Side-chain changes in a minibinder against a CoA-binding domain-containing protein

The binder covers a surface of loops and helices on a CoA-binding domain-containing protein from sordariomyceta, where prolines, a tyrosine and aliphatic side chains lie alongside acidic residues and lysines. No binding was measured; all structures and outcomes described here are computed.

Target sequence, possibly a single domain of the protein: MATKTGEAAARAFFAIPAFAVVGASNDPSKYGNKIFAWYLSESLPVTPINPTAATITALSADHPAVKSLSALPSPKTTAVSIITPPKITQKVLEEAKGLGVPAVWLQPGTFDGDVMAYARENFGVAVGGEGGGGSEGWCVLVDGEAALAGRGKL

Starting 69-residue minibinder: SLLAAAYFAARKIMYSLYQQFDVKQEELEEAKEAGEDDEEIEEIEGELEILEILMAEGEPIYEALAALQ

Co-folded model of the target and the binder:
Amino acid sequence: MATKTGEAAARAFFAIPAFAVVGASNDPSKYGNKIFAWYLSESLPVTPINPTAATITALSADHPAVKSLSALPSPKTTAVSIITPPKITQKVLEEAKGLGVPAVWLQPGTFDGDVMAYARENFGVAVGGEGGGGSEGWCVLVDGEAALAGRGKL
Amino acid sequence: SLLAAAYFAARKIMYSLYQQFDVKQEELEEAKEAGEDDEEIEEIEGELEILEILMAEGEPIYEALAALQ
């Protein structure tokens, strides 16, 4: 069965009821902070994942973080946004597959060809890379509002 | 309009480059902390230099299109 990609995958990603951000950061200049803040600004239920920080500060508030995907209460109903270097992304995808995570979104810079192939082979919904709404990749800061609206809100 | 389509295309490209740069910087920091060899460090640094060039070339175009919106 072919994995959903592009616009269809982006819409399917936001149909999942809960979200997580792997690579969430306390540094507001980093995209790990900006991506997490975007989920908060859209009032989406989101858990920041960071292996060392107990809280992530975003939108002028502290939010509890968890160390890994295995600490999520319901991984099988959580869509995962990833903003990590490719070697880390590969490990995150392997963990996510083992937990039954239904959907992943790979931000620009988080994958090479092997990582993206793994995502497409192992997840029914994998957002990122070629064939997206932009030739350079898929980003929730650019594409997220339209994808979220497309899940049935408009 | 054609100008709006060009703006959104440029915006997607620039946000992609910014995030690639951000993630590659983290990759460099991790490689240095792990004590990776000089060859690996130099490869990552070369990739960062390419991204800096692409960002410098793309930003004036993106800013000009943004000003027309």

The starting design engages mainly through helix 1. Binder K12, Y15 and S16 meet the target around E136 and L141 to D143, binder Y18 to V23 cover the region around target Y31 and P108, and binder E27 rests on target P85. Each step modifies the incumbent, the best design so far, and is compared with it.

Step 1. For the Q19R variant, the predicted strength of binding shrinks sharply. Binder Q19, in helix 1, lies against target Y31 and P108 and hydrogen-bonds to Q107, whereas the variant cannot be placed reliably on the target. A long, charged side chain probably suits this largely nonpolar site poorly. The change is discarded.

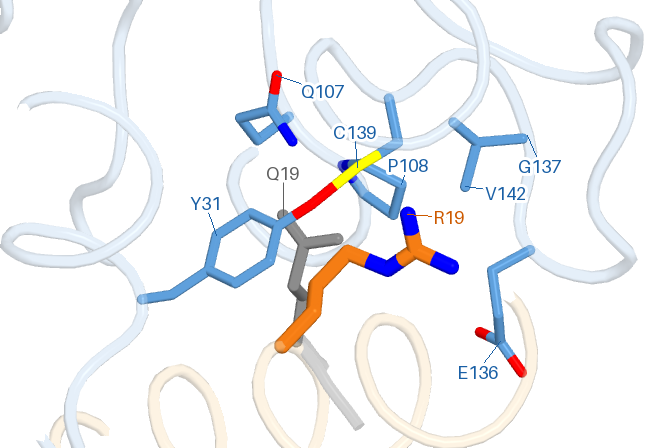
Q19R with target Y31, Q107 and P108, showing the old side chain in gray, the new one in orange and target residues in blue. The close-ups each come from a single predicted structure, whose polar contacts are dashed; a bond that most other predictions lack is treated as absent in the text.

Step 2. With S16D, the modelled association seems to deteriorate severely. Binder S16, in helix 1, touches target P108 and E136 and hydrogen-bonds to the E136 backbone. The variant has no dependable binding geometry, plausibly because aspartate brings a negative charge beside the target glutamate. Serine stays.

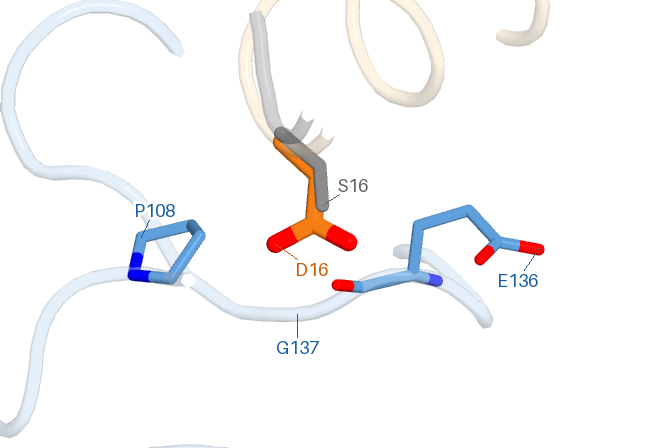
S16D, laid onto the earlier design's pose, with target P108, E136 and G137.

Step 3. The binder with I13R and Q20R is expected to bind more avidly than the incumbent. In helix 1, I13 only grazes target E136, while R13 lies against it and forms a salt bridge. Binder R20 keeps the glutamine's contacts with target P108 and G109. Hydrogen bonds also appear from binder R11 to the target L141 backbone and from binder S16 to target E136. Charge pairing is a likely contributor, but neither change is tested alone. Both are carried forward.

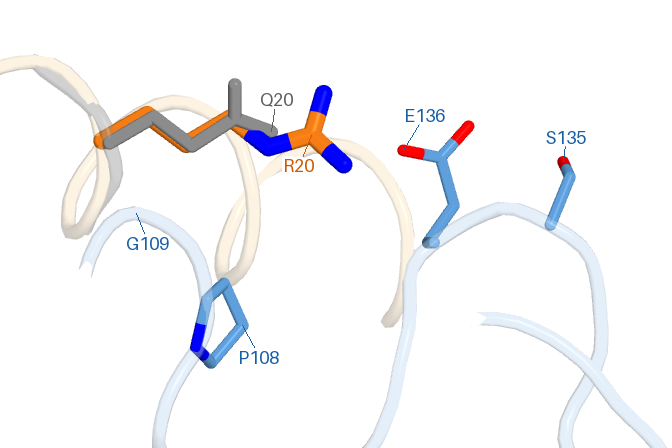
Q20R with target P108, G109, S135 and E136.

Step 4. When Q19I is introduced, predicted binding is improved. Isoleucine gives up the hydrogen bond to target Q107, stays against Y31 and P108, and reaches C139. Binder S16 loses its newly gained hydrogen bond. Nonpolar packing appears to be worth more here than the lost polar contacts, and I19 joins the incumbent.

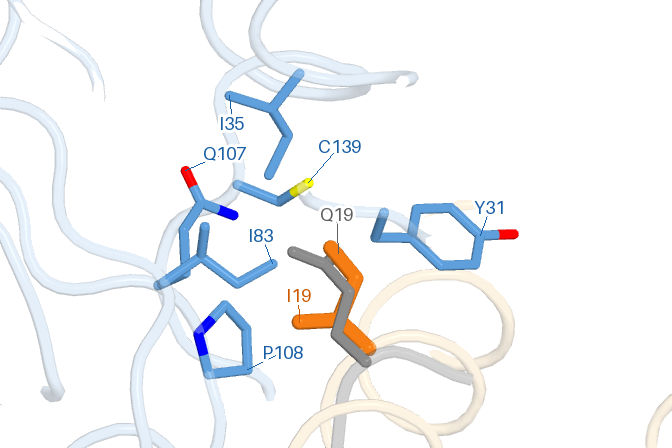
Q19I with target Y31, Q107, P108 and C139.

Step 5. Together, S16R and E40Y amount to a large predicted loss for binding. Binder R16 forms a salt bridge with target E136 and bonds to the backbone of G137 instead of E136, while binder R11 and K12 lose their hydrogen bonds to the target backbone. In helix 2, Y40 replaces a salt bridge to target K87 with a hydrogen bond. Crowding by the arginine, the lost charge pair, or both may be responsible. Neither change is kept.

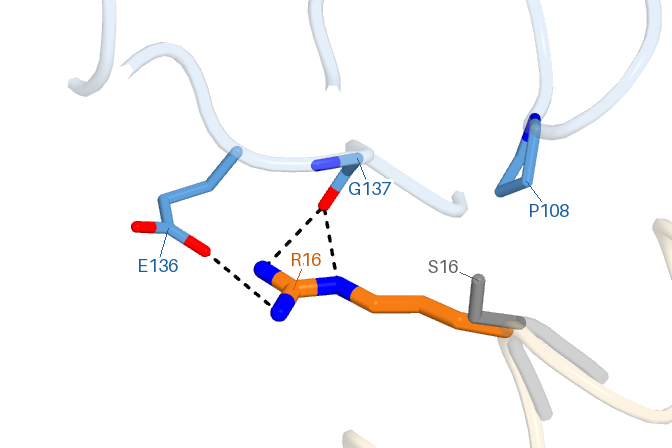
S16R with target P108, E136 and G137.

Step 6. For the variant with R11K and E29M, both in helix 1, the computed strength of binding persists. Binder K11 touches target V142 but lacks the arginine's bond to the L141 backbone, and binder K12 slips off target E136. Position 29 makes no lasting contact in either form. The incumbent stands.

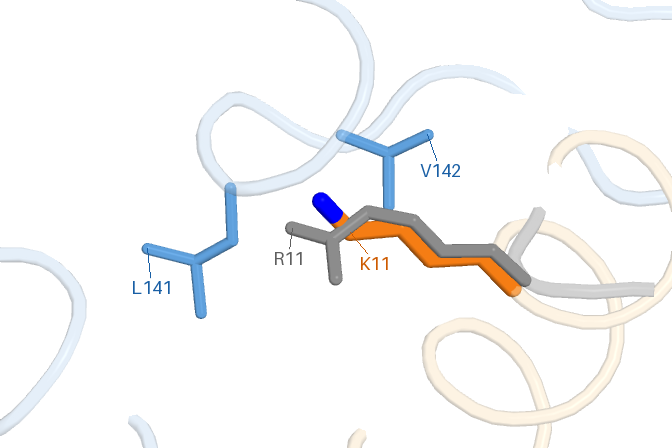
R11K with target L141 and V142.

Step 7. With R11K alone, the modelled association seems to hold. The lysine merely brushes target L141 and V142, which suggests that the arginine's hydrogen bond contributes little. R11 is retained.

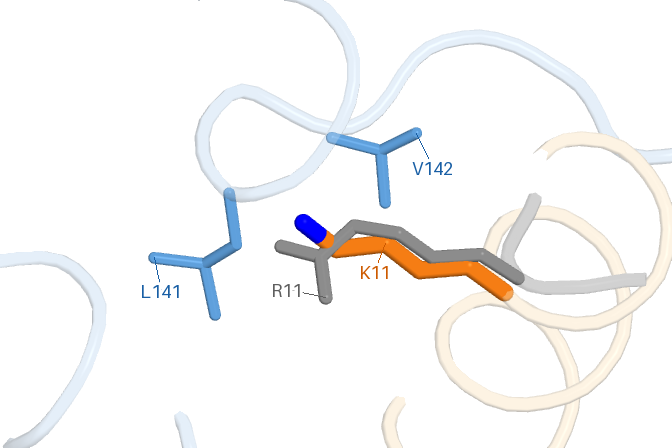
R11K beside target L141 and V142.

Step 8. The binder with R13P and E27D is expected to bind far less avidly than the incumbent. Binder P13 loses the packing and salt bridge with target E136, while D27, like the glutamate before it, touches target P85. Proline may also distort helix 1, although the two effects are not separated. Both changes are dropped.

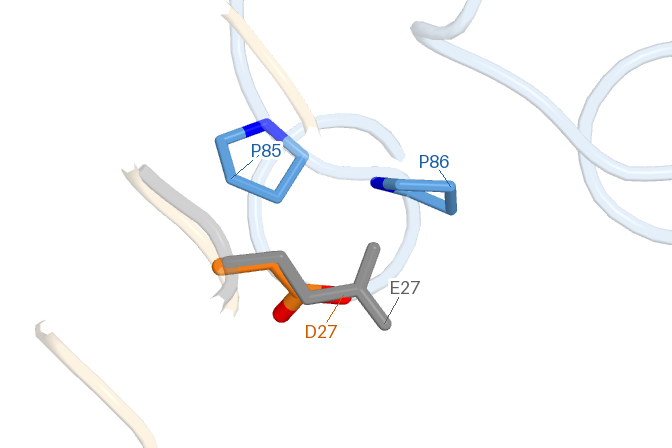
E27D with target P85 and P86.

Step 9. When E26K is introduced into helix 1, predicted binding is essentially unchanged. Either side chain rests on target P85, a contact that appears indifferent to charge. E26 remains.

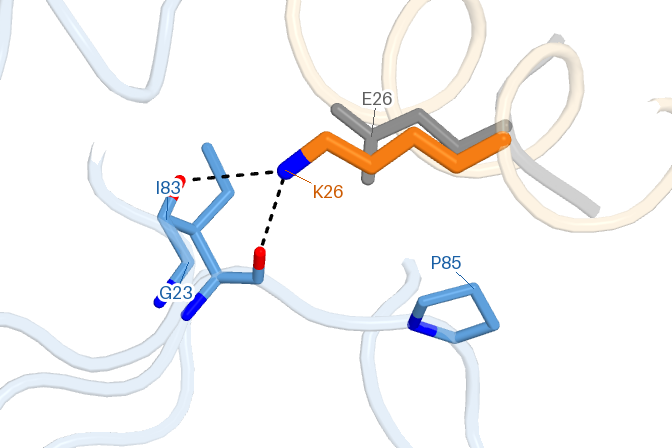
E26K with target G23, I83 and P85.

Step 10. The combination of S16N, I19L and E45Q is neutral for predicted binding. Binder N16 keeps the hydrogen bond to the target E136 backbone but leaves P108, and binder L19 preserves the contacts with target Y31, P108 and C139. Position 45, in helix 2, stays out of steady contact, while binder E26 gains a salt bridge to target K30. The largely conserved contacts may account for the tie, and nothing is adopted.

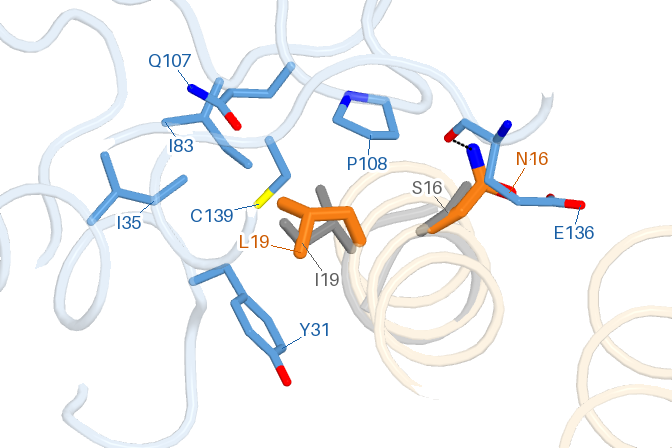
I19L and S16N with target Y31, P108, E136 and C139.

Step 11. For the variant with K12R, D22Y and E30A, all in helix 1, the computed strength of binding stays level. Binder R12 reproduces the lysine's contacts, including the salt bridge to target D143. Binder Y22 trades a hydrogen bond to the target Y31 backbone for contact with I83, and binder A30 lets go of target I88. Elsewhere, binder E26 pairs with target K30 and binder Y15 leaves target Y31. Gains and losses may cancel, and the incumbent is unchanged.

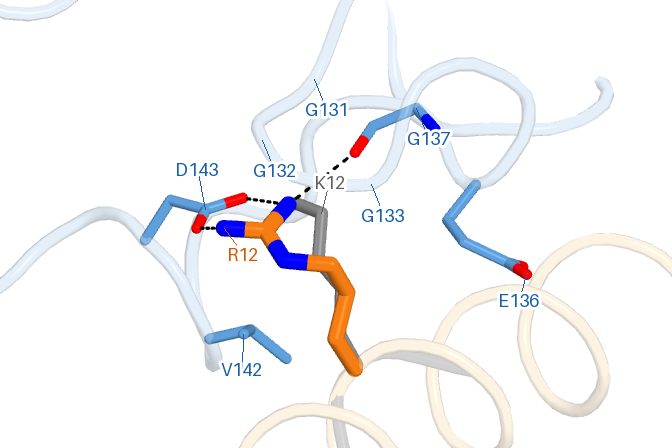
K12R with target E136, G137, V142 and D143.

Step 12. With I19F, the modelled association appears to hold. The ring keeps the isoleucine's partners and also reaches target I35, I83, Q107 and L141. Binder Y15 gains target C139, while binder K12 loses target E136. The site apparently has room for a ring, but the contacts do not explain why wider packing brings no gain. I19 stays.

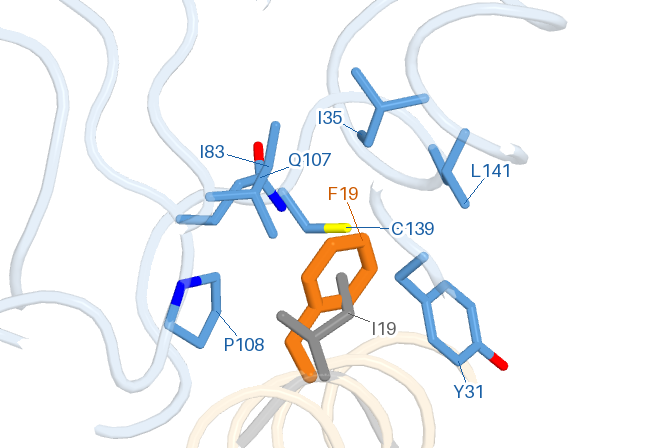
I19F with target Y31, I35, I83, P108 and L141.

Step 13. The binder with Y18F is expected to bind about as avidly as the incumbent. Both rings at this helix 1 position lie against target Y31, so the hydroxyl seems dispensable. The change is not adopted.

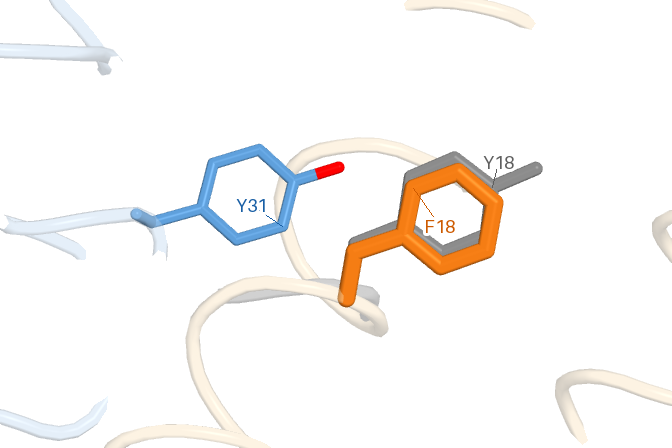
Y18F with target Y31.

Step 14. When I19L is introduced alone, predicted binding is left much as it was. Leucine adds target I83 to the isoleucine's contacts, and binder E26 again pairs with target K30. Nonpolar character seems to matter more than exact shape at position 19. The incumbent stands.

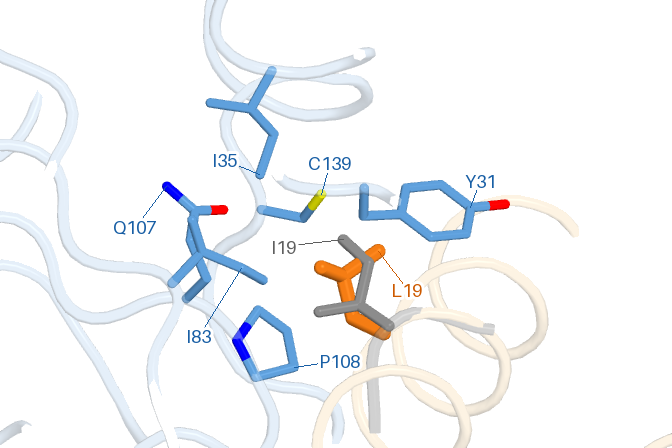
I19L with target Y31, I83, P108 and C139.

Step 15. Taken together, S16A, I19F and E30D make no appreciable difference to predicted binding. Binder A16 still touches target P108 and E136 without the serine's hydrogen bond, binder F19 packs as in step 12, and the shorter D30 nearly loses target I88. The hydrogen bond thus appears nonessential, at least in this combination. None is carried forward.

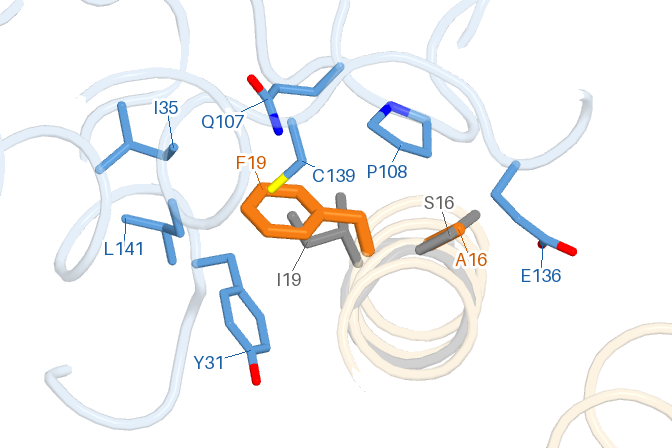
I19F and S16A with target Y31, P108, E136 and C139.

Step 16. For the E27F variant, the predicted strength of binding shrinks greatly. The ring extends the contact with target P85 to I83 and T84, but the binder shifts. Its D22, V23 and K24 gain contacts at target Y31 or G109, while its R11 and K12 lose their bonds to the target backbone and K12 leaves target V142. The bulky ring may lever helix 1 out of its seat. The change is rejected.

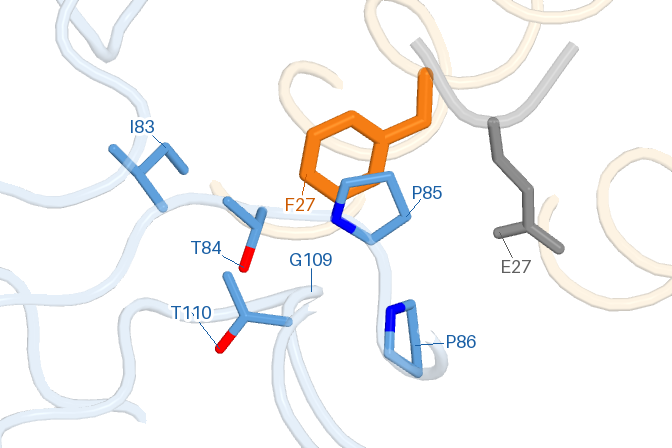
E27F with target I83, T84, P85 and G109.

Step 17. With K12R, Y18W and E30M, the modelled association seems to improve. Binder R12 keeps the lysine's contacts and adds target G133, binder W18 sets a larger ring against target Y31, and binder M30 touches target P85 as well as I88. Binder S16 regains its additional hydrogen bond to target E136. Broader packing is a plausible cause, but no change is isolated, and K12R also appears in the neutral step 11. All three are kept.

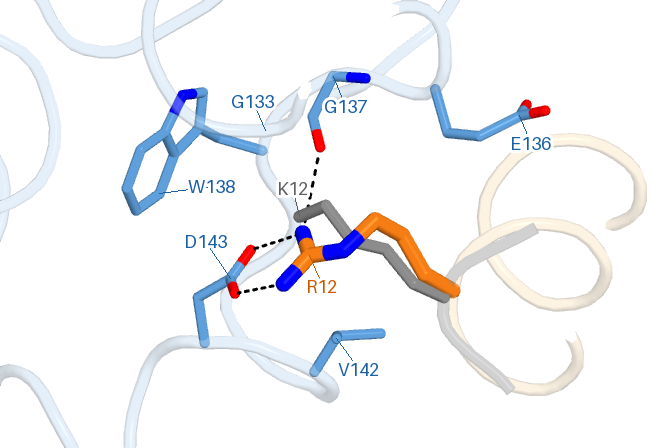
K12R with target G133, E136, G137, V142 and D143.

The best design is that of step 17, which carries K12R, I13R, Y18W, Q19I, Q20R and E30M. Its interface is confidently modelled, and it is predicted to bind far better than the starting design.

Final sequence: SLLAAAYFAARRRMYSLWIRFDVKQEELEMAKEAGEDDEEIEEIEGELEILEILMAEGEPIYEALAALQ

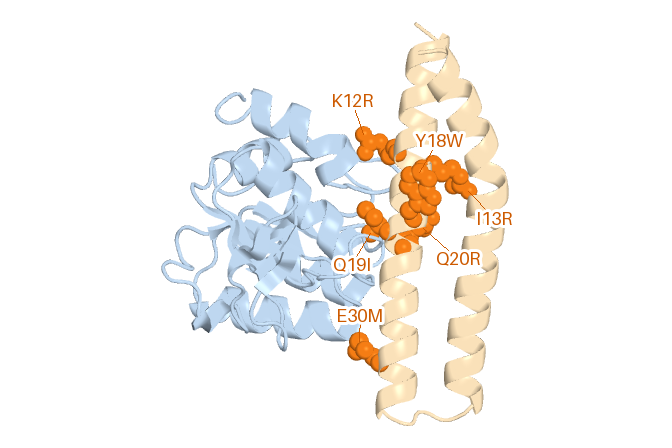
The final complex, with the target in pale blue, the binder in pale orange and side chains that differ from the start as orange spheres.

The predictions favor an interface carried by helix 1 and centered on a nonpolar residue at binder position 19, against target Y31, P108 and C139. Isoleucine, leucine and phenylalanine serve about equally there. The favored design also has basic residues at positions 12 and 13 facing target D143 and E136, aromatic residues at 15 and 18 by target Y31, arginine at 20 over target P108, and methionine at 30 against target P85 and I88, although their separate benefits are unresolved. Position 16 appears to need a compact, uncharged side chain. The predictions disfavor arginine at 19, aspartate at 16 and phenylalanine at 27, and, on the weaker evidence of paired changes, arginine at 16 and proline at 13.